Side-chain edits in an antibody Fv modelled against a Myxococcota glutaredoxin

The target, a glutaredoxin from Myxococcota (possibly one domain of the protein), has the sequence: MKLALYKYDTCGYCARVLRTIRSMGLEDRIELRDVLRDPARREELFEARGRGTVPVLRIEDDAGAVRWMGESRDIVTWLETTFG

The starting Fv has the heavy and light variable domains: VH: QVQLVQSGAEVKKPGASVKVSCKASGYTFTKYFMHWVRQAPGQGLEWMGTILPGDDYTNYAQKFQGRVSMTRDTSTSTVYMELSSLRYEDTAVYYCARAGPDEDDDGETFNMDRLDYWGQGTLVTVSS VL: QSVLTQPASVSGSPGQSITISCTGTSSNIGRGNSVSWYQQHPGKAPKLMIYEVSKRPSGVSSRFSGSKSGNTASLTISGLQAEDEADYYCFSSTSSFIGVFGGGTKLTVL

Computed backbone of the complex, before any changes:
């Protein structure tokens, strides 16, 4: 399972997710994709979701199927359920 | 109340540099982009670039690459735009303008296209 | 180089409706990038009138509305008044966070 978080550094809702990642020791499990500094990552997000809203967790399962999860509270709940 | 106050008018010779300041108040300085936009006499608006003060992020229009530098001082909530190697064509009014994130229940969206508050403008005249 | 094309001028009589166009490309307006509109009276800083294509900031008259179709954004002013005489600019960004203004449209109220 491959995980990527789309974010930028001054995003308050992104900070909520990032705090959860740190408190659960998941830094090595989740790739950070900066939508401000990397236009390609911003383009990916817009193509997948139709808007540039962050945070978004990209979840790729072992079969290569991709899920895009928005809403910081849903992402936190998913992380706590999945890795807790 | 959001306010952007720019430094005063300047007269410069060709080849010199100018540094215009924009002091922000009434909002979280580090969260919003600050754009610089200029307007030559009788001409339209021209976007020069942007800075995000809470980050070391800057992005400049290609026309100004190598001649413009945007910096900030978070302790004074002030943004600076420096333009070097001035030419007669650089005579313009220079504006700072804030552009902020758009928040909803899902998160934050970049909205660098919503320039909701503008400074009063700074006239820079390049003459011999 | 991205360019947003506006007519150089438009005119209308008091009480009429007018529309100002802003035509970009499939790489900006056509792909759904945000569009904003600014009003500028002589000697004044621009004022935000419309953002995100059709949203109006607090304090802007409901006579101003925005829309988009394909690569073209439009600003519509209904119930035209003398005070609406000004220059109008559209603005959008590219995918690389480069901002672009249209060339501007002078609105004359006859």
């Amino acid at each position: 399972m491959k995980l990527a978080l789309y974010k930028y550094d001054t995003c308050g809702y992104c900070a909520r997710v990032l705090r959860t990642i740190r408190s659960m020791g998941l830094e090595d499990r989740i790739e950070l994709r900066d939508v401000l500094r990397d236009p390609a990552r911003r383009e990916e997000l817009f193509e997948a979701r139709g808007r540039g809203t962050v945070p978004v967790l990209r979840i790729e399962d072992d079969a290569g199927a991709v899920r895009w999860m928005g809403e910081s509270r849903d992402i936190v709940t998913w992380l706590e359920t999945t890795f807790g | 109340q959001v306010q952007l106050v720019q430094s005063g008018a300047e007269v410069k010779k060709p080849g010199a540099s100018v540094k215009v300041s924009c002091k922000a108040s009434g909002y979280t300085f580090t969260k919003y982009f600050m754009h610089w936009v200029r307007q030559a006499p009788g001409q339209g608006l021209e976007w020069m670039g942007t800075i995000l003060p809470g980050d070391d992020y800057t992005n400049y229009a290609q026309k100004f690459q190598g001649r413009v530098s945007m910096t900030r001082d978070t302790s004074t909530s002030t943004v600076y735009m420096e333009l070097s190697s001035l030419r007669y064509e650089d005579t313009a009014v220079y504006y700072c303008a804030r552009a902020g994130p758009d928040e909803d229940d899902d998160g934050e969206t970049f909205n660098m296209d919503r320039l909701d508050y503008w400074g009063q403008g700074t006239l820079v005249t390049v003459s011999s | 180089q991205s360019v947003l094309t506006q007519p150089a001028s438009v005119s209308g009589s008091p009480g009429q409706s007018i529309t100002i166009s802003c035509t970009g490309t499939s790489s900006n307006i056509g792909r759904g990038n945000s569009v904003s509109w600014y009003q500028q009276h002589p000697g004044k800083a621009p004022k935000l009138m419309i953002y995100e294509v059709s949203k109006r900031p607090s304090g802007v008259s409901s006579r101003f509305s925005g829309s988009k179709s394909g690569n073209t954004a439009s600003l519509t002013i209904s119930g035209l008044q003398a005070e609406d005489e000004a220059d109008y600019y559209c603005f959008s960004s590219t995918s690389s966070f480069i901002g672009v203004f249209g060339g501007g449209t002078k609105l004359t109220v006859l």

In the starting model, heavy CDR-H3 lies against target loop residues Y8, C11, R51, T53 and V54 and the helical Y13. Target L36 is enclosed by aromatic residues from both chains, its neighbour R37 pairs with aspartates of heavy CDR-H2, and the light chain meets the helix bearing R42 and E43. All structures and binding effects described here are computed from models, not measured. Numbering is sequential along each chain; Fv residues are marked heavy or light, and unmarked residues belong to the target.

(1) Light S95L replaces a CDR-L3 serine whose backbone hydrogen-bonds to R42. The edit is predicted to be neutral, so the starting design remains the current lead. Leucine keeps the backbone bond and adds contact with E43 and F46, while light S96 settles against P39. This extra packing apparently contributes little.

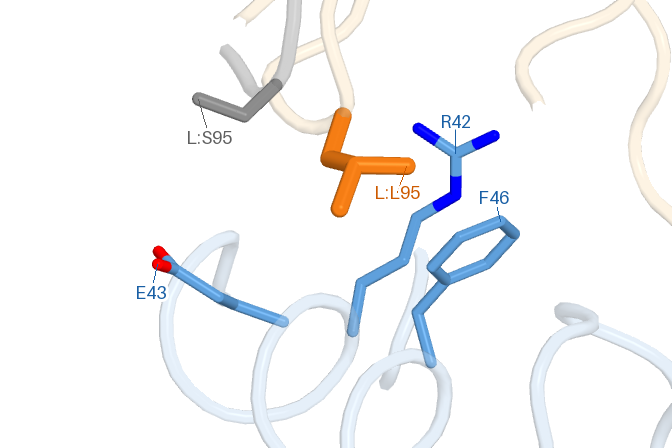
Light S95L beside target R42, E43 and F46, with the old side chain in gray, the new one in orange and target residues in blue. Here and below, any dashes link polar atoms that lie close in one sampled model; only those that persist from model to model count as bonds in the text.

(2) Heavy D105G removes a CDR-H3 aspartate that only grazes E71. Predicted binding is greatly improved, and this variant becomes the current lead. Glycine itself makes little contact, but heavy E103 now hydrogen-bonds to Y13 and heavy D104 to T53. Removing a negative charge near E71 and freeing the backbone probably allow the loop to seat more closely.

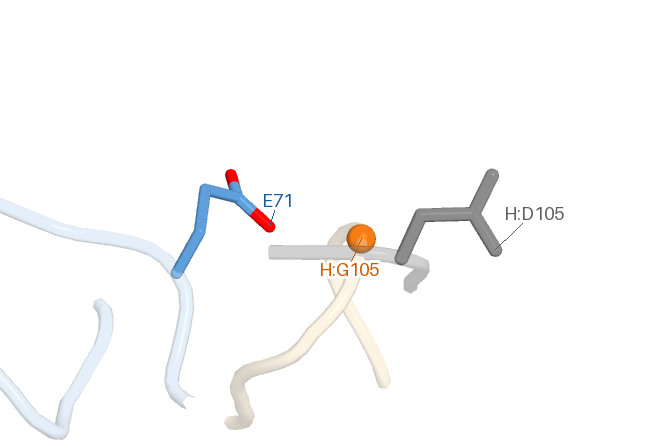
Heavy D105G near target E71.

(3) Heavy D106G alters the next aspartate, which in the current lead rests against Y13, E71, S72 and R73, forms a salt bridge with R73 and bonds through backbone to E71 and S72. The calculation strongly disfavors the edit. The backbone bonds survive, but the packing and salt bridge disappear, and heavy D104 no longer packs against T53. This side chain seems to anchor the loop despite the like charge of E71.

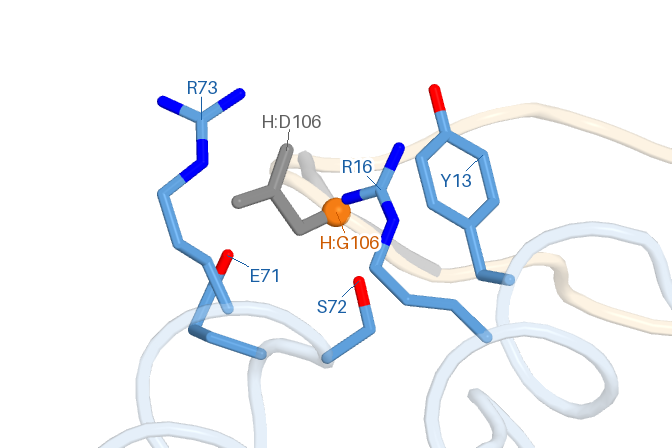
Heavy D106G with target Y13, R16, E71, S72 and R73.

(4) Heavy G105W/G107D gives side chains to two glycines, the first marginally touching Y13 and E71, the second Y13, T53, V54 and P55. The predicted effect is strongly negative. Tryptophan finds almost no contact, the aspartate meets T53 but brings its charge near E71, and heavy E103 loses its hold on Y13. Bulk, repulsion or reduced flexibility could each be responsible, and the two edits cannot be separated.

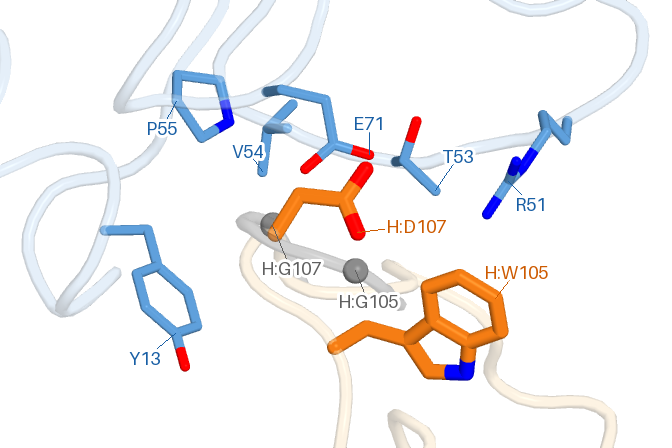
Heavy G105W/G107D among target Y13, R51, T53, V54, P55 and E71.

(5) Heavy T30V/Y57W changes a CDR-H1 threonine at the fringe of T10 and a CDR-H2 tyrosine lying on L36 and R37. The pair is predicted to be strongly deleterious. Valine stays peripheral, while tryptophan keeps contact with L36 and bonds to its backbone but leaves R37. The salt bridge from heavy D55 to R37 and the contact of light R31 with F46 also go. The larger ring may fit poorly, although neither edit is isolated.

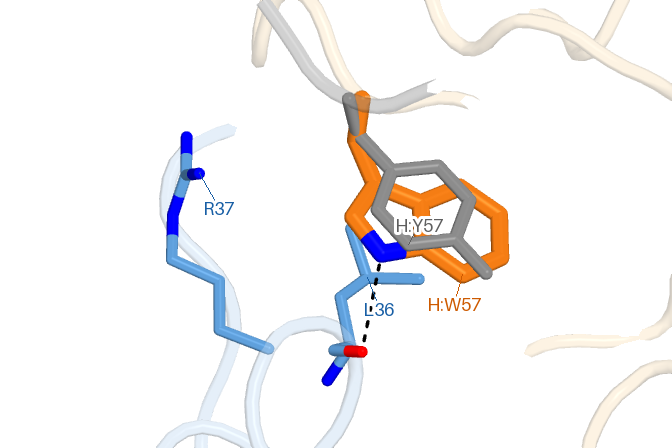
Heavy Y57W beside target L36 and R37.

(6) Heavy Y57R exchanges the same tyrosine, with its L36 and R37 contacts, for arginine. Predicted binding is essentially unchanged, and the current lead stands. Arginine lies along both residues and hydrogen-bonds to the L36 backbone, a gain perhaps offset by repulsion from R37 and by heavy F33 losing contact with L36. An aromatic ring does not appear essential here.

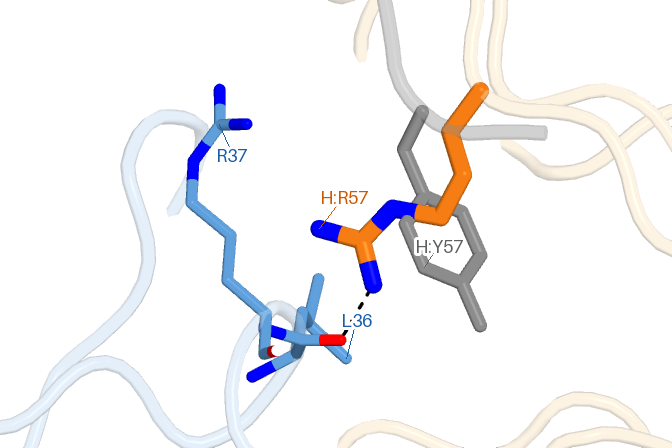
Heavy Y57R beside target L36 and R37.

(7) Heavy G105R places a long, positive side chain on the glycine that skirts Y13 and E71. Predicted binding is sharply reduced. A backbone hydrogen bond to Y13 appears, but no salt bridge to E71, while heavy E103 releases Y13 and heavy D104 loses its salt bridge with R51. Since both aspartate and arginine fare worse than glycine, this position probably needs smallness or backbone freedom more than a particular charge.

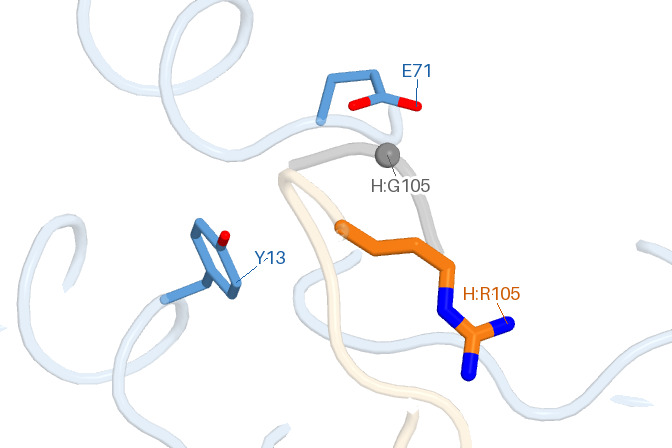
Heavy G105R near target Y13 and E71.

(8) Heavy D106G/light S96G removes the aspartate contacting Y13 and E71 to R73, together with a serine at the edge of P39 and R42. The combination is strongly disfavored by the calculation. Heavy G106 retains only backbone bonding to S72, and light G96 scarcely reaches R42. The heavy edit alone carried a large penalty in trial 3, so it could account for this result without any effect from the light edit.

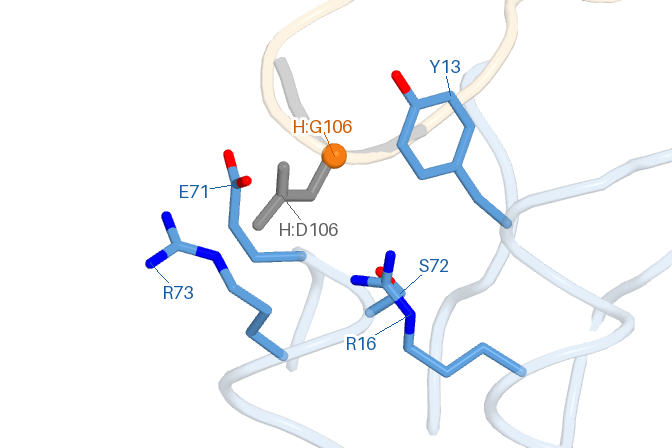
Heavy D106G with target Y13, R16, E71, S72 and R73.

(9) Heavy D104S replaces an aspartate that forms a salt bridge with R51 and both hydrogen-bonds to and packs against T53. The edit is predicted to be deleterious. Serine makes only glancing contact with T53 and E71. Being short and uncharged, it cannot maintain the ion pair, which likely explains part of the loss.

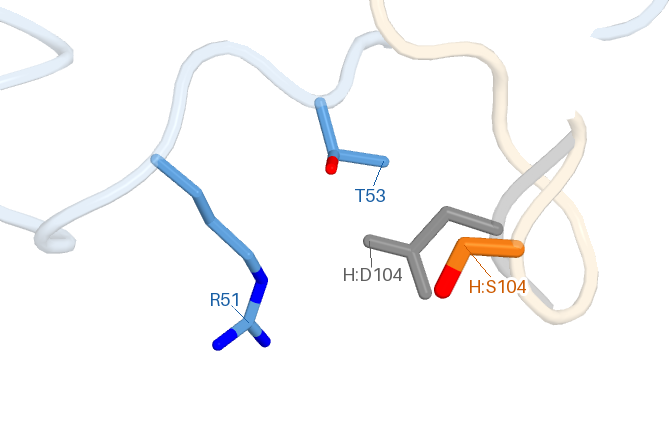
Heavy D104S beside target R51 and T53.

(10) Heavy D104E lengthens the same partner of R51 and T53 by a methylene group. Here the predicted effect is negative. Glutamate preserves the salt bridge and hydrogen bond, but its packing shifts from T53 to R51. Taken with the serine result, this suggests that charge is not sufficient and that the compact aspartate fits T53 better.

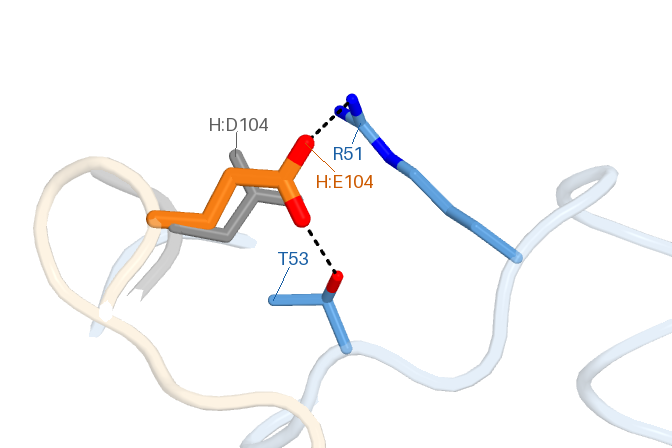
Heavy D104E beside target R51 and T53.

(11) Light S95N alters a serine that, in the current lead, bonds through backbone to R42 and also touches and hydrogen-bonds to E43. The calculation shows no clear preference, and the edit is not retained. Asparagine keeps these bonds and reaches F46; elsewhere, heavy D55 trades its R37 salt bridge for a hydrogen bond to T10. Serine, leucine and asparagine all preserve the backbone bond to R42, which may explain the tolerance.

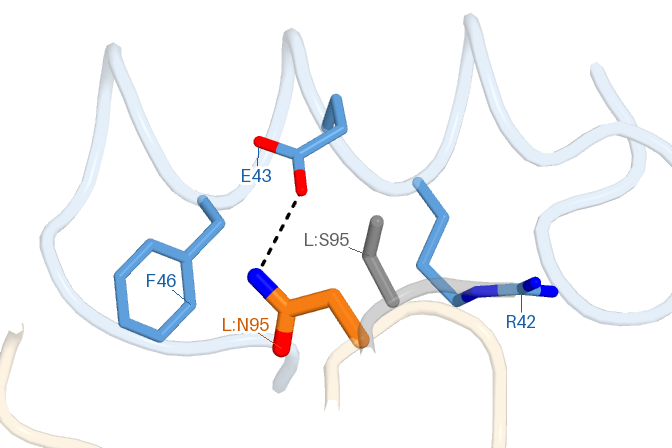
Light S95N beside target R42, E43 and F46.

(12) Heavy E108D shortens a glutamate that lies against Y8, C11 and Y13, hydrogen-bonds to Y8 and pairs backbone to backbone with V54. Predicted binding is reduced. Aspartate gives up all these interactions and instead touches and bonds to T53. It probably offers too little hydrocarbon to cover the aromatic and cysteine side chains.

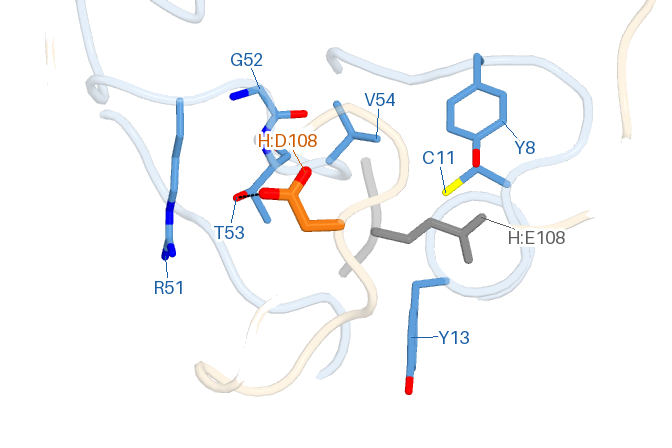
Heavy E108D among target Y8, C11, Y13, T53 and V54.

(13) Heavy E108I substitutes a branched, nonpolar residue for that glutamate at Y8, C11, Y13 and V54. The edit is predicted to be beneficial and joins the current lead. Isoleucine forfeits the Y8 hydrogen bond but keeps the packing and the V54 backbone bond, while heavy D55 exchanges its R37 salt bridge for contact with T10. The likely advantage is that this largely hydrophobic patch is covered without burying a charge.

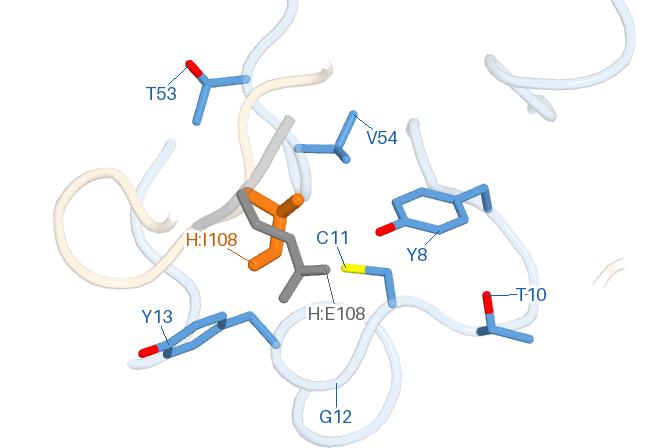
Heavy E108I among target Y8, C11, Y13, T53 and V54.

(14) Heavy D106G, now alongside heavy I108, removes the aspartate that packs against Y13, E71, S72 and R73 and pairs with R73. The edit is disfavored by the calculation, though less severely than before. Only the backbone bond with S72 remains. The nearby isoleucine does not appear to make this side chain dispensable.

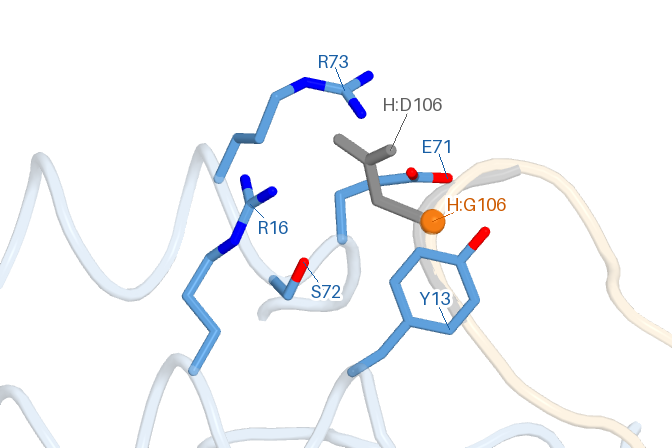
Heavy D106G with target Y13, R16, E71, S72 and R73.

(15) Heavy F110L/light S96N changes a phenylalanine resting on Y8, V35 and L36 and a serine that just brushes P39 and R42. The predicted effect is positive, and both edits enter the current lead. Leucine covers the same nonpolar residues, asparagine stays peripheral, and heavy D55 gains a bond to the T10 backbone. These small differences do not clearly explain the gain, and neither edit can be credited alone.

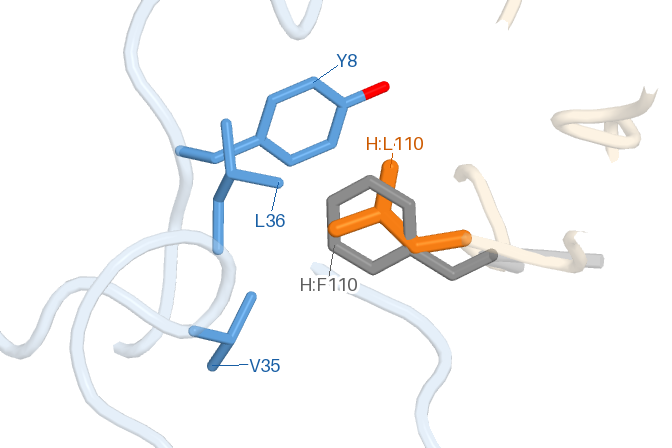
Heavy F110L against target Y8, V35 and L36.

(16) Heavy G54Y/G107F puts aromatic rings on two glycines, one just touching T10 and the other bordering Y13, T53, V54 and P55. Together they are predicted to be highly deleterious. Tyrosine packs against T10 and phenylalanine against T53 and E71, and salt bridges form from heavy D55 to R37 and heavy D106 to R16. However, heavy D55 loses its T10 hydrogen bonds and heavy L52 leaves L36. Either ring may distort its loop enough to outweigh the added contacts.

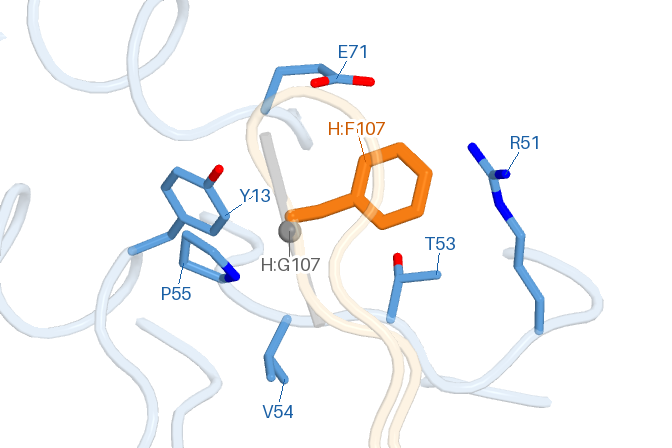
Heavy G107F among target Y13, R51, T53, V54, P55 and E71.

(17) Heavy D55M replaces an aspartate that sits near D9, touches T10 and L36, hydrogen-bonds to the side chain and backbone of T10, and makes a backbone bond with R37. Predicted binding is reduced. Methionine packs against D9, T10 and L36, but the hydrogen bonds vanish and heavy L52 loses L36. Polar bonding here seems to be worth more than relief from the like charge of D9.

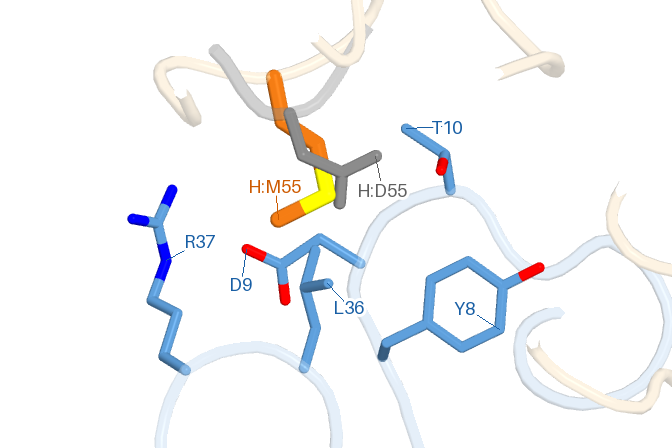
Heavy D55M with target Y8, D9, T10, L36 and R37.

The best design overall is that of trial 15, carrying heavy D105G/E108I/F110L and light S96N. Its interface is modelled with confidence, and its predicted binding is greatly improved over the start.

Its sequence is: VH: QVQLVQSGAEVKKPGASVKVSCKASGYTFTKYFMHWVRQAPGQGLEWMGTILPGDDYTNYAQKFQGRVSMTRDTSTSTVYMELSSLRYEDTAVYYCARAGPDEDGDGITLNMDRLDYWGQGTLVTVSS VL: QSVLTQPASVSGSPGQSITISCTGTSSNIGRGNSVSWYQQHPGKAPKLMIYEVSKRPSGVSSRFSGSKSGNTASLTISGLQAEDEADYYCFSSTSNFIGVFGGGTKLTVL

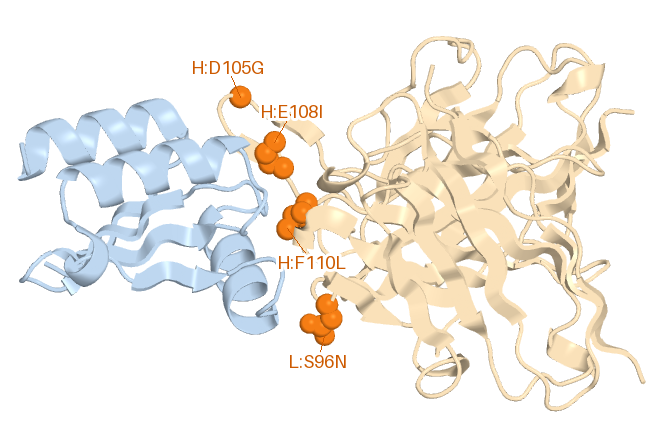
The final complex, with the target in pale blue, the Fv in pale orange and the side chains that differ from the start as orange spheres.

The predictions favor an interface carried mainly by heavy CDR-H3. Nonpolar side chains suit its core: isoleucine at heavy 108 against Y8, C11 and Y13, and leucine at heavy 110 against Y8, V35 and L36, although the leucine was tested only together with light S96N. Around this core, aspartate is preferred at heavy 104 for R51 and T53, at heavy 106 for Y13 and the E71 to R73 segment, and at heavy 55 for hydrogen bonding to T10. Glycine is favored at heavy 105, apparently because it lets neighbouring residues engage. Light 95 tolerates varied side chains, and heavy 57 accepts tyrosine or arginine.

The calculations argue against a bulky or charged residue at heavy 105, an acid at heavy 108, and replacement of the three contacting aspartates, even by glutamate at heavy 104. Enlarging heavy G54 or G107, or placing tryptophan at heavy 57, also appears risky, though that evidence comes only from paired edits.